# Designing a minibinder against endA

An exposed phenylalanine, touched by five side chains of the starting binder, marks this site on the tRNA-splicing endonuclease (endA) of *Methanosarcina mazei*. All structures and binding outcomes here are computed predictions, not measurements.

Target sequence: MNLLKTQLKGDRVLAGKEAVAELYKTGYFGRPKDDGLELSLVEAAYLQSRGKLDIELEGKLLGFRAFFEQASLRQQNFELKYIVYKDLKERGYYVQPSAADFRVYPRGSHPGKSAAKIFVHVLSERQPLSVKLLQESVASAENVHKQFILAVVDEESDLTFYEIKSASPKGEMPEPFPAVKADATFLEDRVIAWDAEASGALYSRGFYGKMLDPERLQLSLVESLYLFSRGVIVVRDRKGKIFSFDEFVEKASEIEGSFLRKYSAYKALRDSGHVVKTGFKFGTHFRVYRKVESIEKIPHSEYLVNVIPEDYEFRLPVMSGAVRLANSVRKRMLFAVEKGEEVEYLDIGRVKM

Starting binder: SPEVQEEIQKLLKEIQDLAKRAQEMGDPRAARLVQFIARTIKLFLERLLETGDELLLELAKQYIKRLEQRVKQLEQQAEEG

Structure prediction before any mutation:
């Protein structure tokens, strides 16, 4: 049985017109051209490994090793892309290589039936991931109503897939601020509110802080600035001097790394109707509740949130750990991206293909 | 009260002026901090428009005075450089 003869040229593999019927019309491999079929390097390697074609370079037949080595020189990340392409094909997907790595059809669909609904970007676990570029890629996919998936290849060539979406979390809490301020004191690394009535209201209706005893409320620094900025508390030092906002921010920033960035996300989440508490027990900045009705019966929080600058670069093992932990406790992992005065959210979750 | 509301509007203008002066400095980190504080005081003042509480108004005046001192210090450093 004669195999299709093809030619390696640049970063493509060229086949004759007979390949259109044998490869494109039966399996949607490659791109039909005027005089034949153009294959990407990953498609050609996959088809060669399955005995569907022979590949020549300058008149010499290339075995799989020789072709794979040539493809590696001609395409950045070829090895990673081949691993992902092969896996998706073996799972039964139709996959079209593109500038955005892969366009993938959902199960039961193919190019002759519908458009691809999934964009897949390929990375090694060792490669950094720019948040700015990620936000742009997710936005581009969402603008055309496509799912964005990141395929991460580990050092043993095992694959993990992440769905990444923009998010606009909205809570259901009313704004139950008392009109009257309460005195508070900045002590070491936290703030204590002294008025029993105000402390009780902040705790039981607003779900701020934690009661130190039946009359006194203990507040975190982000909780304190939020209440302070709204005139709900007046913050004093040990000598009774009133803090200004700049003095509070300076002292809080000495105590807590990235205080203002954390506060920007805290404020945004509270302003959008959430209850926001520390996520320390989960290794995150915050755990977030859509709704809390009473202090006696607090539900499970819906989100874990980490706050990052807009020029952040993910370390994929760290991102993977955060997403896995959130999933194990049945929460969504959000990354709050600080952009000047605003916060934008990325929802990152592990998915099965 | 109308007198308190008029005073708050004057203070809001002062905050806008301080934020603008901070933008004209050559130190992006200092300008960002001053703008954050200005926005925080602005939020505080906007809530005072809803209540008219004279005690909170006096606190706002203290906060604005402190921010003005900070901006003057930064402007002085820029002129000496």
């Amino acid at each position: 049985m004669n195999l299709l003869k093809t030619q390696l040229k640049g970063d493509r593999v060229l086949a004759g017109k007979e390949a259109v019927a044998e490869l494109y019309k039966t399996g949607y491999f490659g791109r039909p051209k005027d005089d034949g079929l153009e294959l990407s390097l990953v498609e050609a390697a996959y088809l060669q490994s399955r005995g569907k074609l022979d590949i020549e370079l300058e008149g010499k037949l290339l075995g799989f090793r020789a072709f794979f080595e040539q493809a590696s020189l001609r395409q950045q990340n070829f090895e990673l892309k081949y691993i992902v392409y092969k896996d998706l094909k073996e799972r039964g997907y139709y996959v079209q290589p593109s500038a955005a790595d892969f366009r993938v059809y959902p199960r039961g669909s193919h190019p002759g039936k519908s458009a691809a609904k999934i964009f897949v970007h390929v990375l090694s676990e060792r490669q950094p991931l720019s948040v700015k570029l990620l936000q742009e890629s997710v936005a581009s996919a969402e603008n055309v109503h496509k799912q964005f998936i990141l395929a991460v290849v580990d050092e043993e060539s095992d694959l993990t897939f992440y769905e990444i979406k923009s998010a606009s979390p909205k809570g259901e809490m009313p704004e139950p601020f008392p009109a009257v301020k309460a005195d508070a004191t900045f002590l070491e690394d936290r703030v204590i509110a002294w008025d029993a009535e105000a402390s009780g209201a902040l705790y039981s209706r607003g779900f701020y802080g934690k009661m130190l005893d039946p009359e006194r409320l203990q507040l975190s620094l982000v909780e304190s600035l939020y209440l302070f900025s709204r005139g709900v508390i007046v913050v004093r030092d040990r000598k009774g001097k009133i803090f200004s906002f700049d003095e509070f921010v300076e002292k809080a920033s000495e105590i807590e790394g990235s205080f203002l960035r954390k506060y920007s996300a805290y404020k945004a989440l509270r302003d959008s109707g959430h209850v926001v508490k520390t996520g320390f027990k989960f290794g995150t900045h915050f755990r977030v509740y859509r709704k809390v009705e009473s202090i006696e019966k607090i539900p499970h929080s819906e989100y874990l949130v980490n706050v990052i600058p807009e020029d952040y670069e993910f370390r994929l093992p760290v991102m993977s750990g955060a997403v896995r932990l959130a999933n194990s406790v049945r929460k969504r992992m959000l990354f709050a991206v600080e952009k000047g005065e605003e916060v934008e959210y990325l929802d990152i979750g592990r998915v099965k293909m | 009260s109308p007198e308190v509301q008029e005073e708050i509007q004057k203070l809001l203008k002062e905050i806008q002026d301080l934020a603008k002066r901070a933008q004209e400095m050559g130190d992006p980190r200092a300008a960002r901090l001053v703008q954050f504080i200005a926005r925080t005081i602005k939020l505080f003042l906007e809530r005072l428009l809803e209540t008219g509480d004279e005690l909170l108004l006096e606190l706002a005046k203290q906060y604005i005075k402190r921010l003005e001192q900070r901006v003057k210090q930064l402007e002085q450093q820029a002129e000496e450089g």

That phenylalanine is the target's Phe245. Below, residues numbered up to 81 belong to the binder, and higher numbers to the target. Each mutant is compared with the parent sequence, the best design so far.

## Helix 2 and its surroundings

Binder Arg39 forms a salt bridge with target Glu341. What does R39K do?

Prediction: It is expected to hurt slightly. Lys39 keeps the bridge, while elsewhere Phe44 gains contact with Ser229 and Leu59 leaves Ile242. These shifts do not clearly explain the loss.

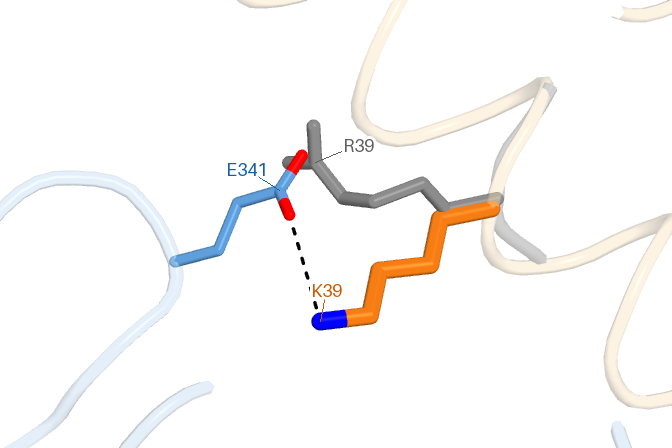
R39K beside target Glu341, with the old side chain gray, the new one orange and the target residue blue. Dashes in these pictures mark polar contacts in a single prediction; the description keeps to bonds found in a majority of the models.

Ile37 rests against target Phe245 and Asp246, while Arg29 and Gln73 have no lasting target partners. How do R29L, I37L and Q73R fare together?

Prediction: The mutant underperforms badly in silico. Its placement on the target is uncertain, and no single replacement can be blamed.

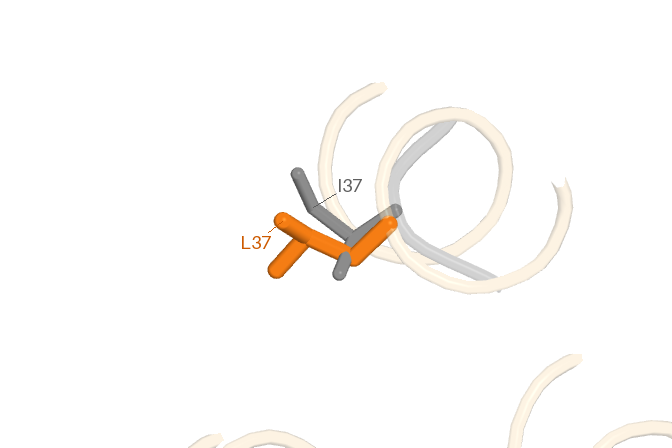
I37L, with the old binder overlaid on the new pose and no target residue near enough to draw.

Thr40 touches target Ser229 and Phe245. What follows from T40V, which trades a hydroxyl for a methyl?

Prediction: The replacement is predicted to be strongly deleterious. No reliable binding arrangement emerges, so contacts cannot tell us why.

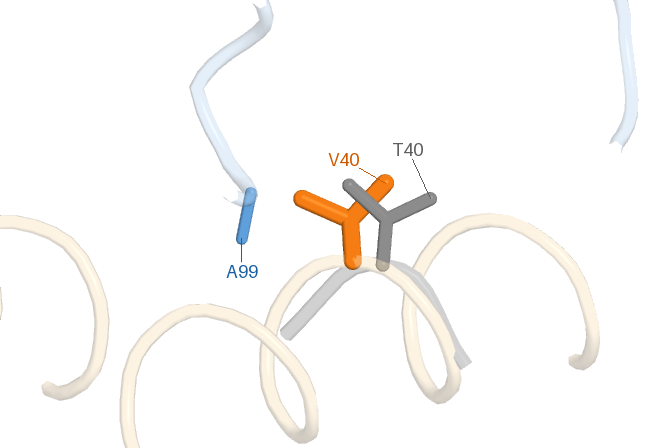
T40V near target Ala99, with the old binder overlaid on the new pose.

## Helices 2 and 3 around Phe245

Tyr63 lies against target Phe228, Ser244 and Phe245, and Ile37 against Phe245 and Asp246. What happens with I37L and Y63F?

Prediction: The pair is expected to help greatly, and the mutant becomes the parent sequence. Both positions keep their partners, Leu43 now meets Ser229, and Phe44 forms a backbone-to-backbone hydrogen bond with that serine. Removing a hydroxyl and moving a branch may seat the helices better, though neither replacement is tested alone.

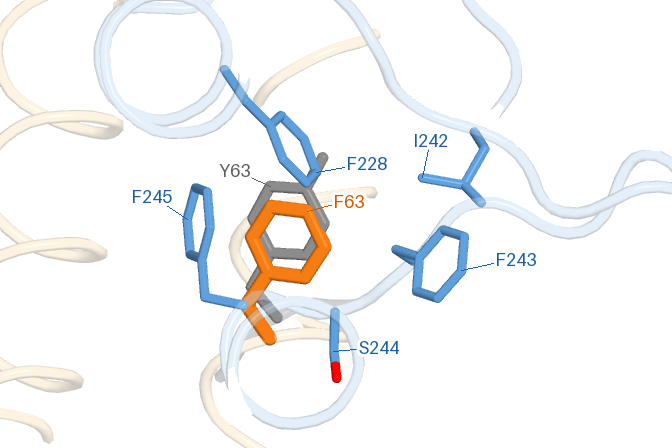
Y63F among target Phe228, Ile242, Phe243, Ser244 and Phe245.

Thr40, Phe44 and Phe63 all touch target Phe245, and Phe44 also meets Gly231. What is the effect of T40G, F44L and F63W?

Prediction: A large loss is predicted, with no dependable pose. Glycine could weaken the helix, leucine could leave a gap, or tryptophan could crowd the patch.

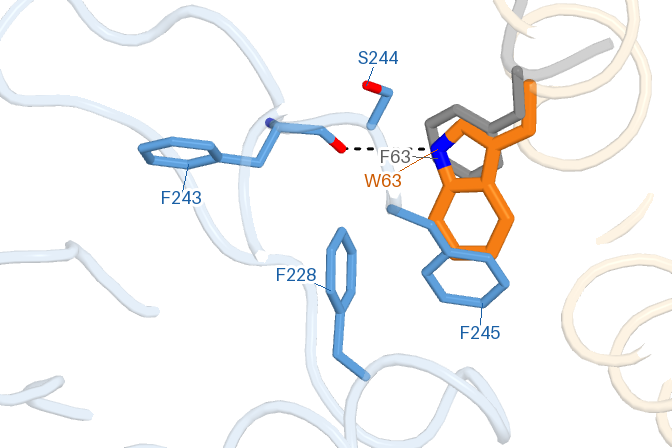
F63W with target Phe228, Phe243, Ser244 and Phe245.

Leu55, on helix 3, makes no persistent target contact. Does L55F matter?

Prediction: It is expected to hurt severely. The binder can no longer be placed with confidence, for reasons the contacts do not reveal.

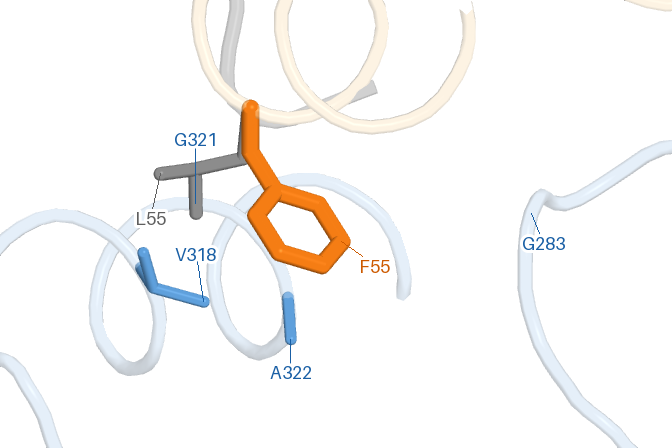
L55F near target Gly283, Val318, Gly321 and Ala322, with the old binder overlaid on the new pose.

Thr40 and Phe44 both contact target Ser229 and Phe245. How does T40V with F44L perform?

Prediction: It falls far below the parent sequence in silico and lacks a trustworthy pose. T40V was already harmful alone, so the cost of F44L is unclear.

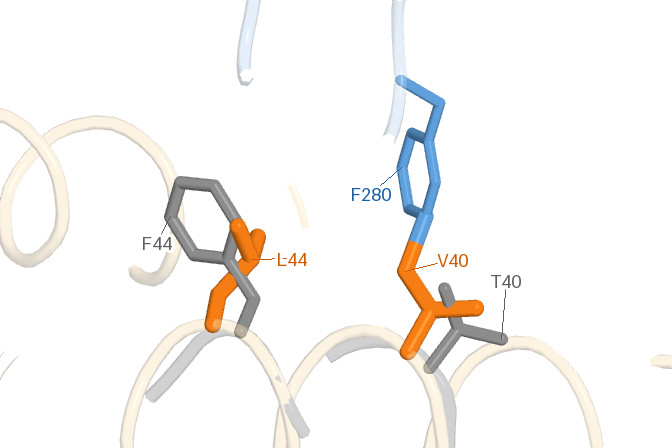
F44L and T40V near target Phe280, with the old binder overlaid on the new pose.

## The hydrophobic centre and its charged rim

Leu43 sits against target Ser229 and Arg230, and Thr40 against Ser229 and Phe245. What comes of T40V with L43E?

Prediction: This mutant outperforms by a wide margin in silico and becomes the parent sequence. Glu43 forms salt bridges with Arg230 and Lys267, and Val40 nestles against Leu225 and Phe245, although Arg39 loses its bridge to Glu341. Since valine appeared in two poor mutants, the new charge pairing probably drives the gain, perhaps holding the helix where a nonpolar residue 40 fits.

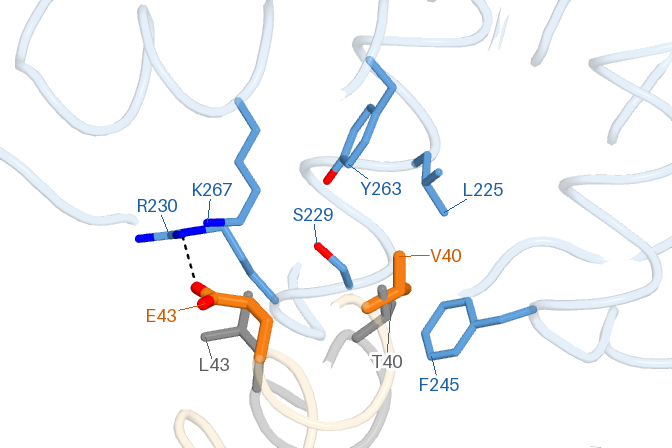
L43E and T40V with target Leu225, Ser229, Arg230, Phe245, Tyr263 and Lys267.

With Val40 on target Leu225 and Phe245, and Glu43 paired with Arg230 and Lys267, what do V40A and E43L do?

Prediction: Together they are predicted to be highly deleterious. Ala40 reaches only Phe245, and Leu43 merely grazes Ser229 and Lys267. Lost salt bridges and thinner packing may both contribute.

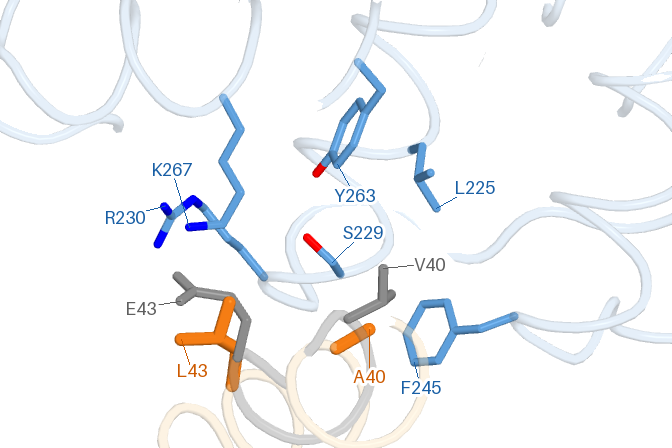
E43L and V40A with target Leu225, Ser229, Arg230, Phe245, Tyr263 and Lys267.

Lys13 on helix 1 has no stable target partner, Val40 touches Leu225 and Phe245, and Leu55 brushes Lys181. What about K13E, V40I and L55F?

Prediction: The set is predicted to be neutral and is not kept. Glu13 finds no partner, Ile40 retains valine's, and Phe55 lies against Lys181 and Ile242. Loss of the Phe44 backbone bond to Ser229 may offset the added packing.

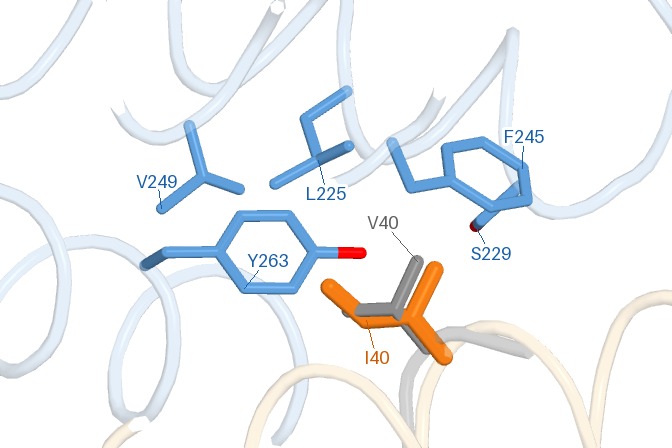
V40I among target Leu225, Ser229, Phe245, Val249 and Tyr263.

Arg39 still leans on target Glu341, while Val4 on helix 1 lacks a regular target contact. How do V4I and R39M fare?

Prediction: Little change is expected, and the parent sequence stays. Met39 moves onto Tyr263 and Lys267, suggesting that positive charge at 39 is dispensable in this background.

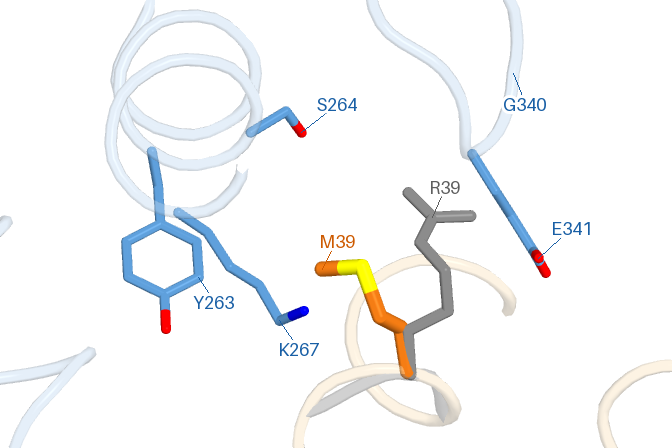
R39M with target Tyr263, Ser264, Lys267, Gly340 and Glu341.

Val40 and Phe63 share target Phe245, and Glu43 bridges Arg230 and Lys267. What results from V40N, E43W and F63M?

Prediction: The mutant underperforms heavily in silico. Asn40 hydrogen-bonds to Ser229 and Tyr263 but leaves Leu225, Trp43 meets Tyr263 and Lys267 without salt bridges, and Met63 loses Phe228. The new contacts apparently cannot repay the lost charge pairing and nonpolar fit.

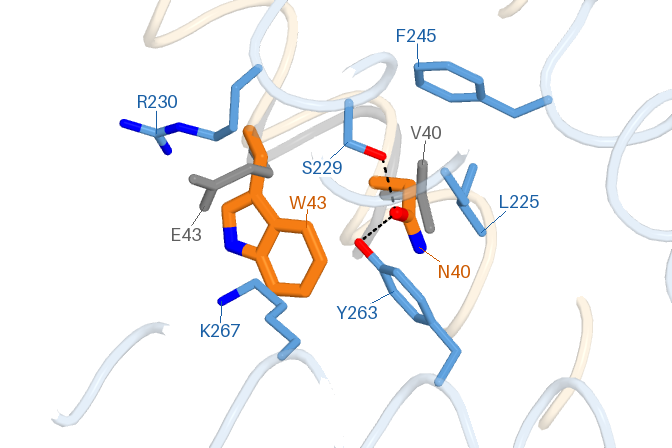
E43W and V40N with target Leu225, Ser229, Arg230, Phe245, Tyr263 and Lys267.

## Position 40 and the ends of helix 3

Val40 contacts target Leu225 and Phe245, and Leu55 skims Lys181. What do V40I and L55F do by themselves?

Prediction: They roughly match the parent sequence in silico and are not adopted. Ile40 keeps both partners and Phe55 rests on Lys181, but the Phe44 backbone bond again disappears, possibly cancelling any gain.

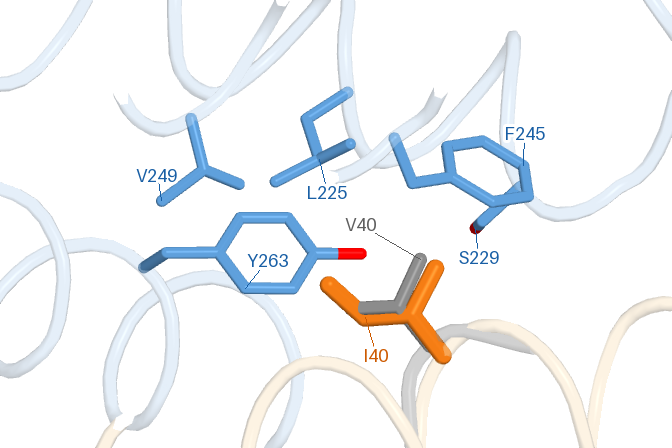
V40I beside target Leu225, Ser229, Phe245, Val249 and Tyr263.

Gln77, late in helix 3, has no sustained target contact. What if Q77R accompanies V40I, beside Leu225 and Phe245, and L55F, beside Lys181?

Prediction: The trio is predicted to be slightly beneficial and is carried forward. Ile40 holds the same partners, Phe55 reaches Lys181 and Ile242, and the Phe44 backbone bond is lost. Comparison with the previous mutant points to Q77R, but Arg77 has no consistent target partner, so the small gain lacks a direct explanation.

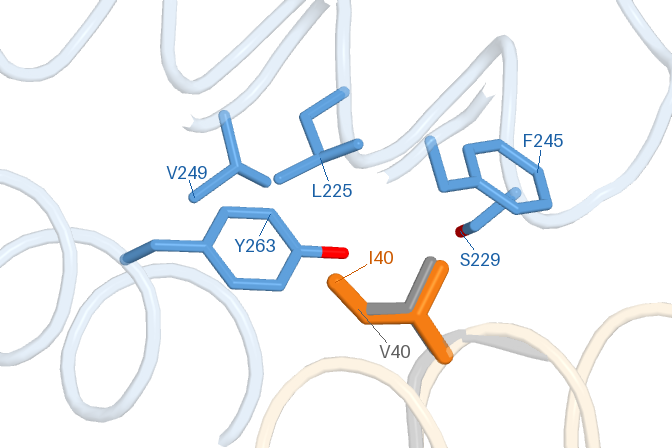
V40I surrounded by target Leu225, Ser229, Phe245, Val249 and Tyr263.

## The whole interface

The best design carries I37L, T40I, L43E, L55F, Y63F and Q77R. It far outperforms the start in silico, with a confidently modelled interface.

Final binder: SPEVQEEIQKLLKEIQDLAKRAQEMGDPRAARLVQFLARIIKEFLERLLETGDEFLLELAKQFIKRLEQRVKQLEQRAEEG

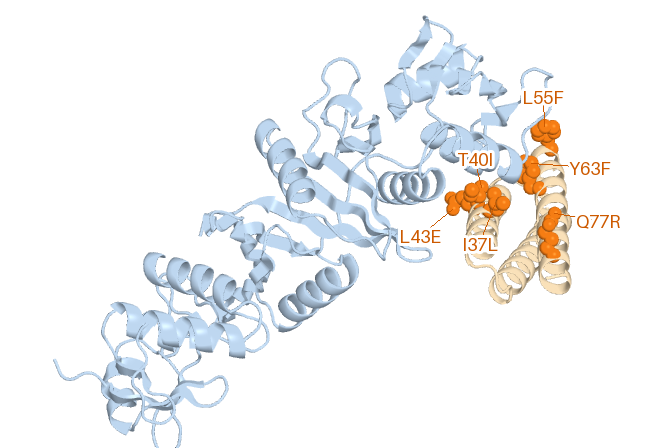
The final complex, target pale blue and binder pale orange, with side chains that differ from the start as orange spheres.

The predictions favor a nonpolar collar around target Phe245, built from binder Leu37, Ile40, Ile41, Phe44 and Phe63, with Phe36 covering nearby Leu225, Val249, Leu260 and Tyr263. At the rim, they favor glutamate at 43 facing target Arg230 and Lys267. Binder Arg32 pairs with Glu338, and Arg66 and Arg70 with the acidic Asp246–Glu247 patch, though these arginines are never varied.

Context matters: valine or isoleucine at 40 and phenylalanine at 55 are tolerated only in mutants carrying Glu43. The predictions argue against a hydrophobic residue at 43 combined with alanine or asparagine at 40. They also caution against Gly40, Leu44, Trp63 and Met63, although each appears only alongside other replacements.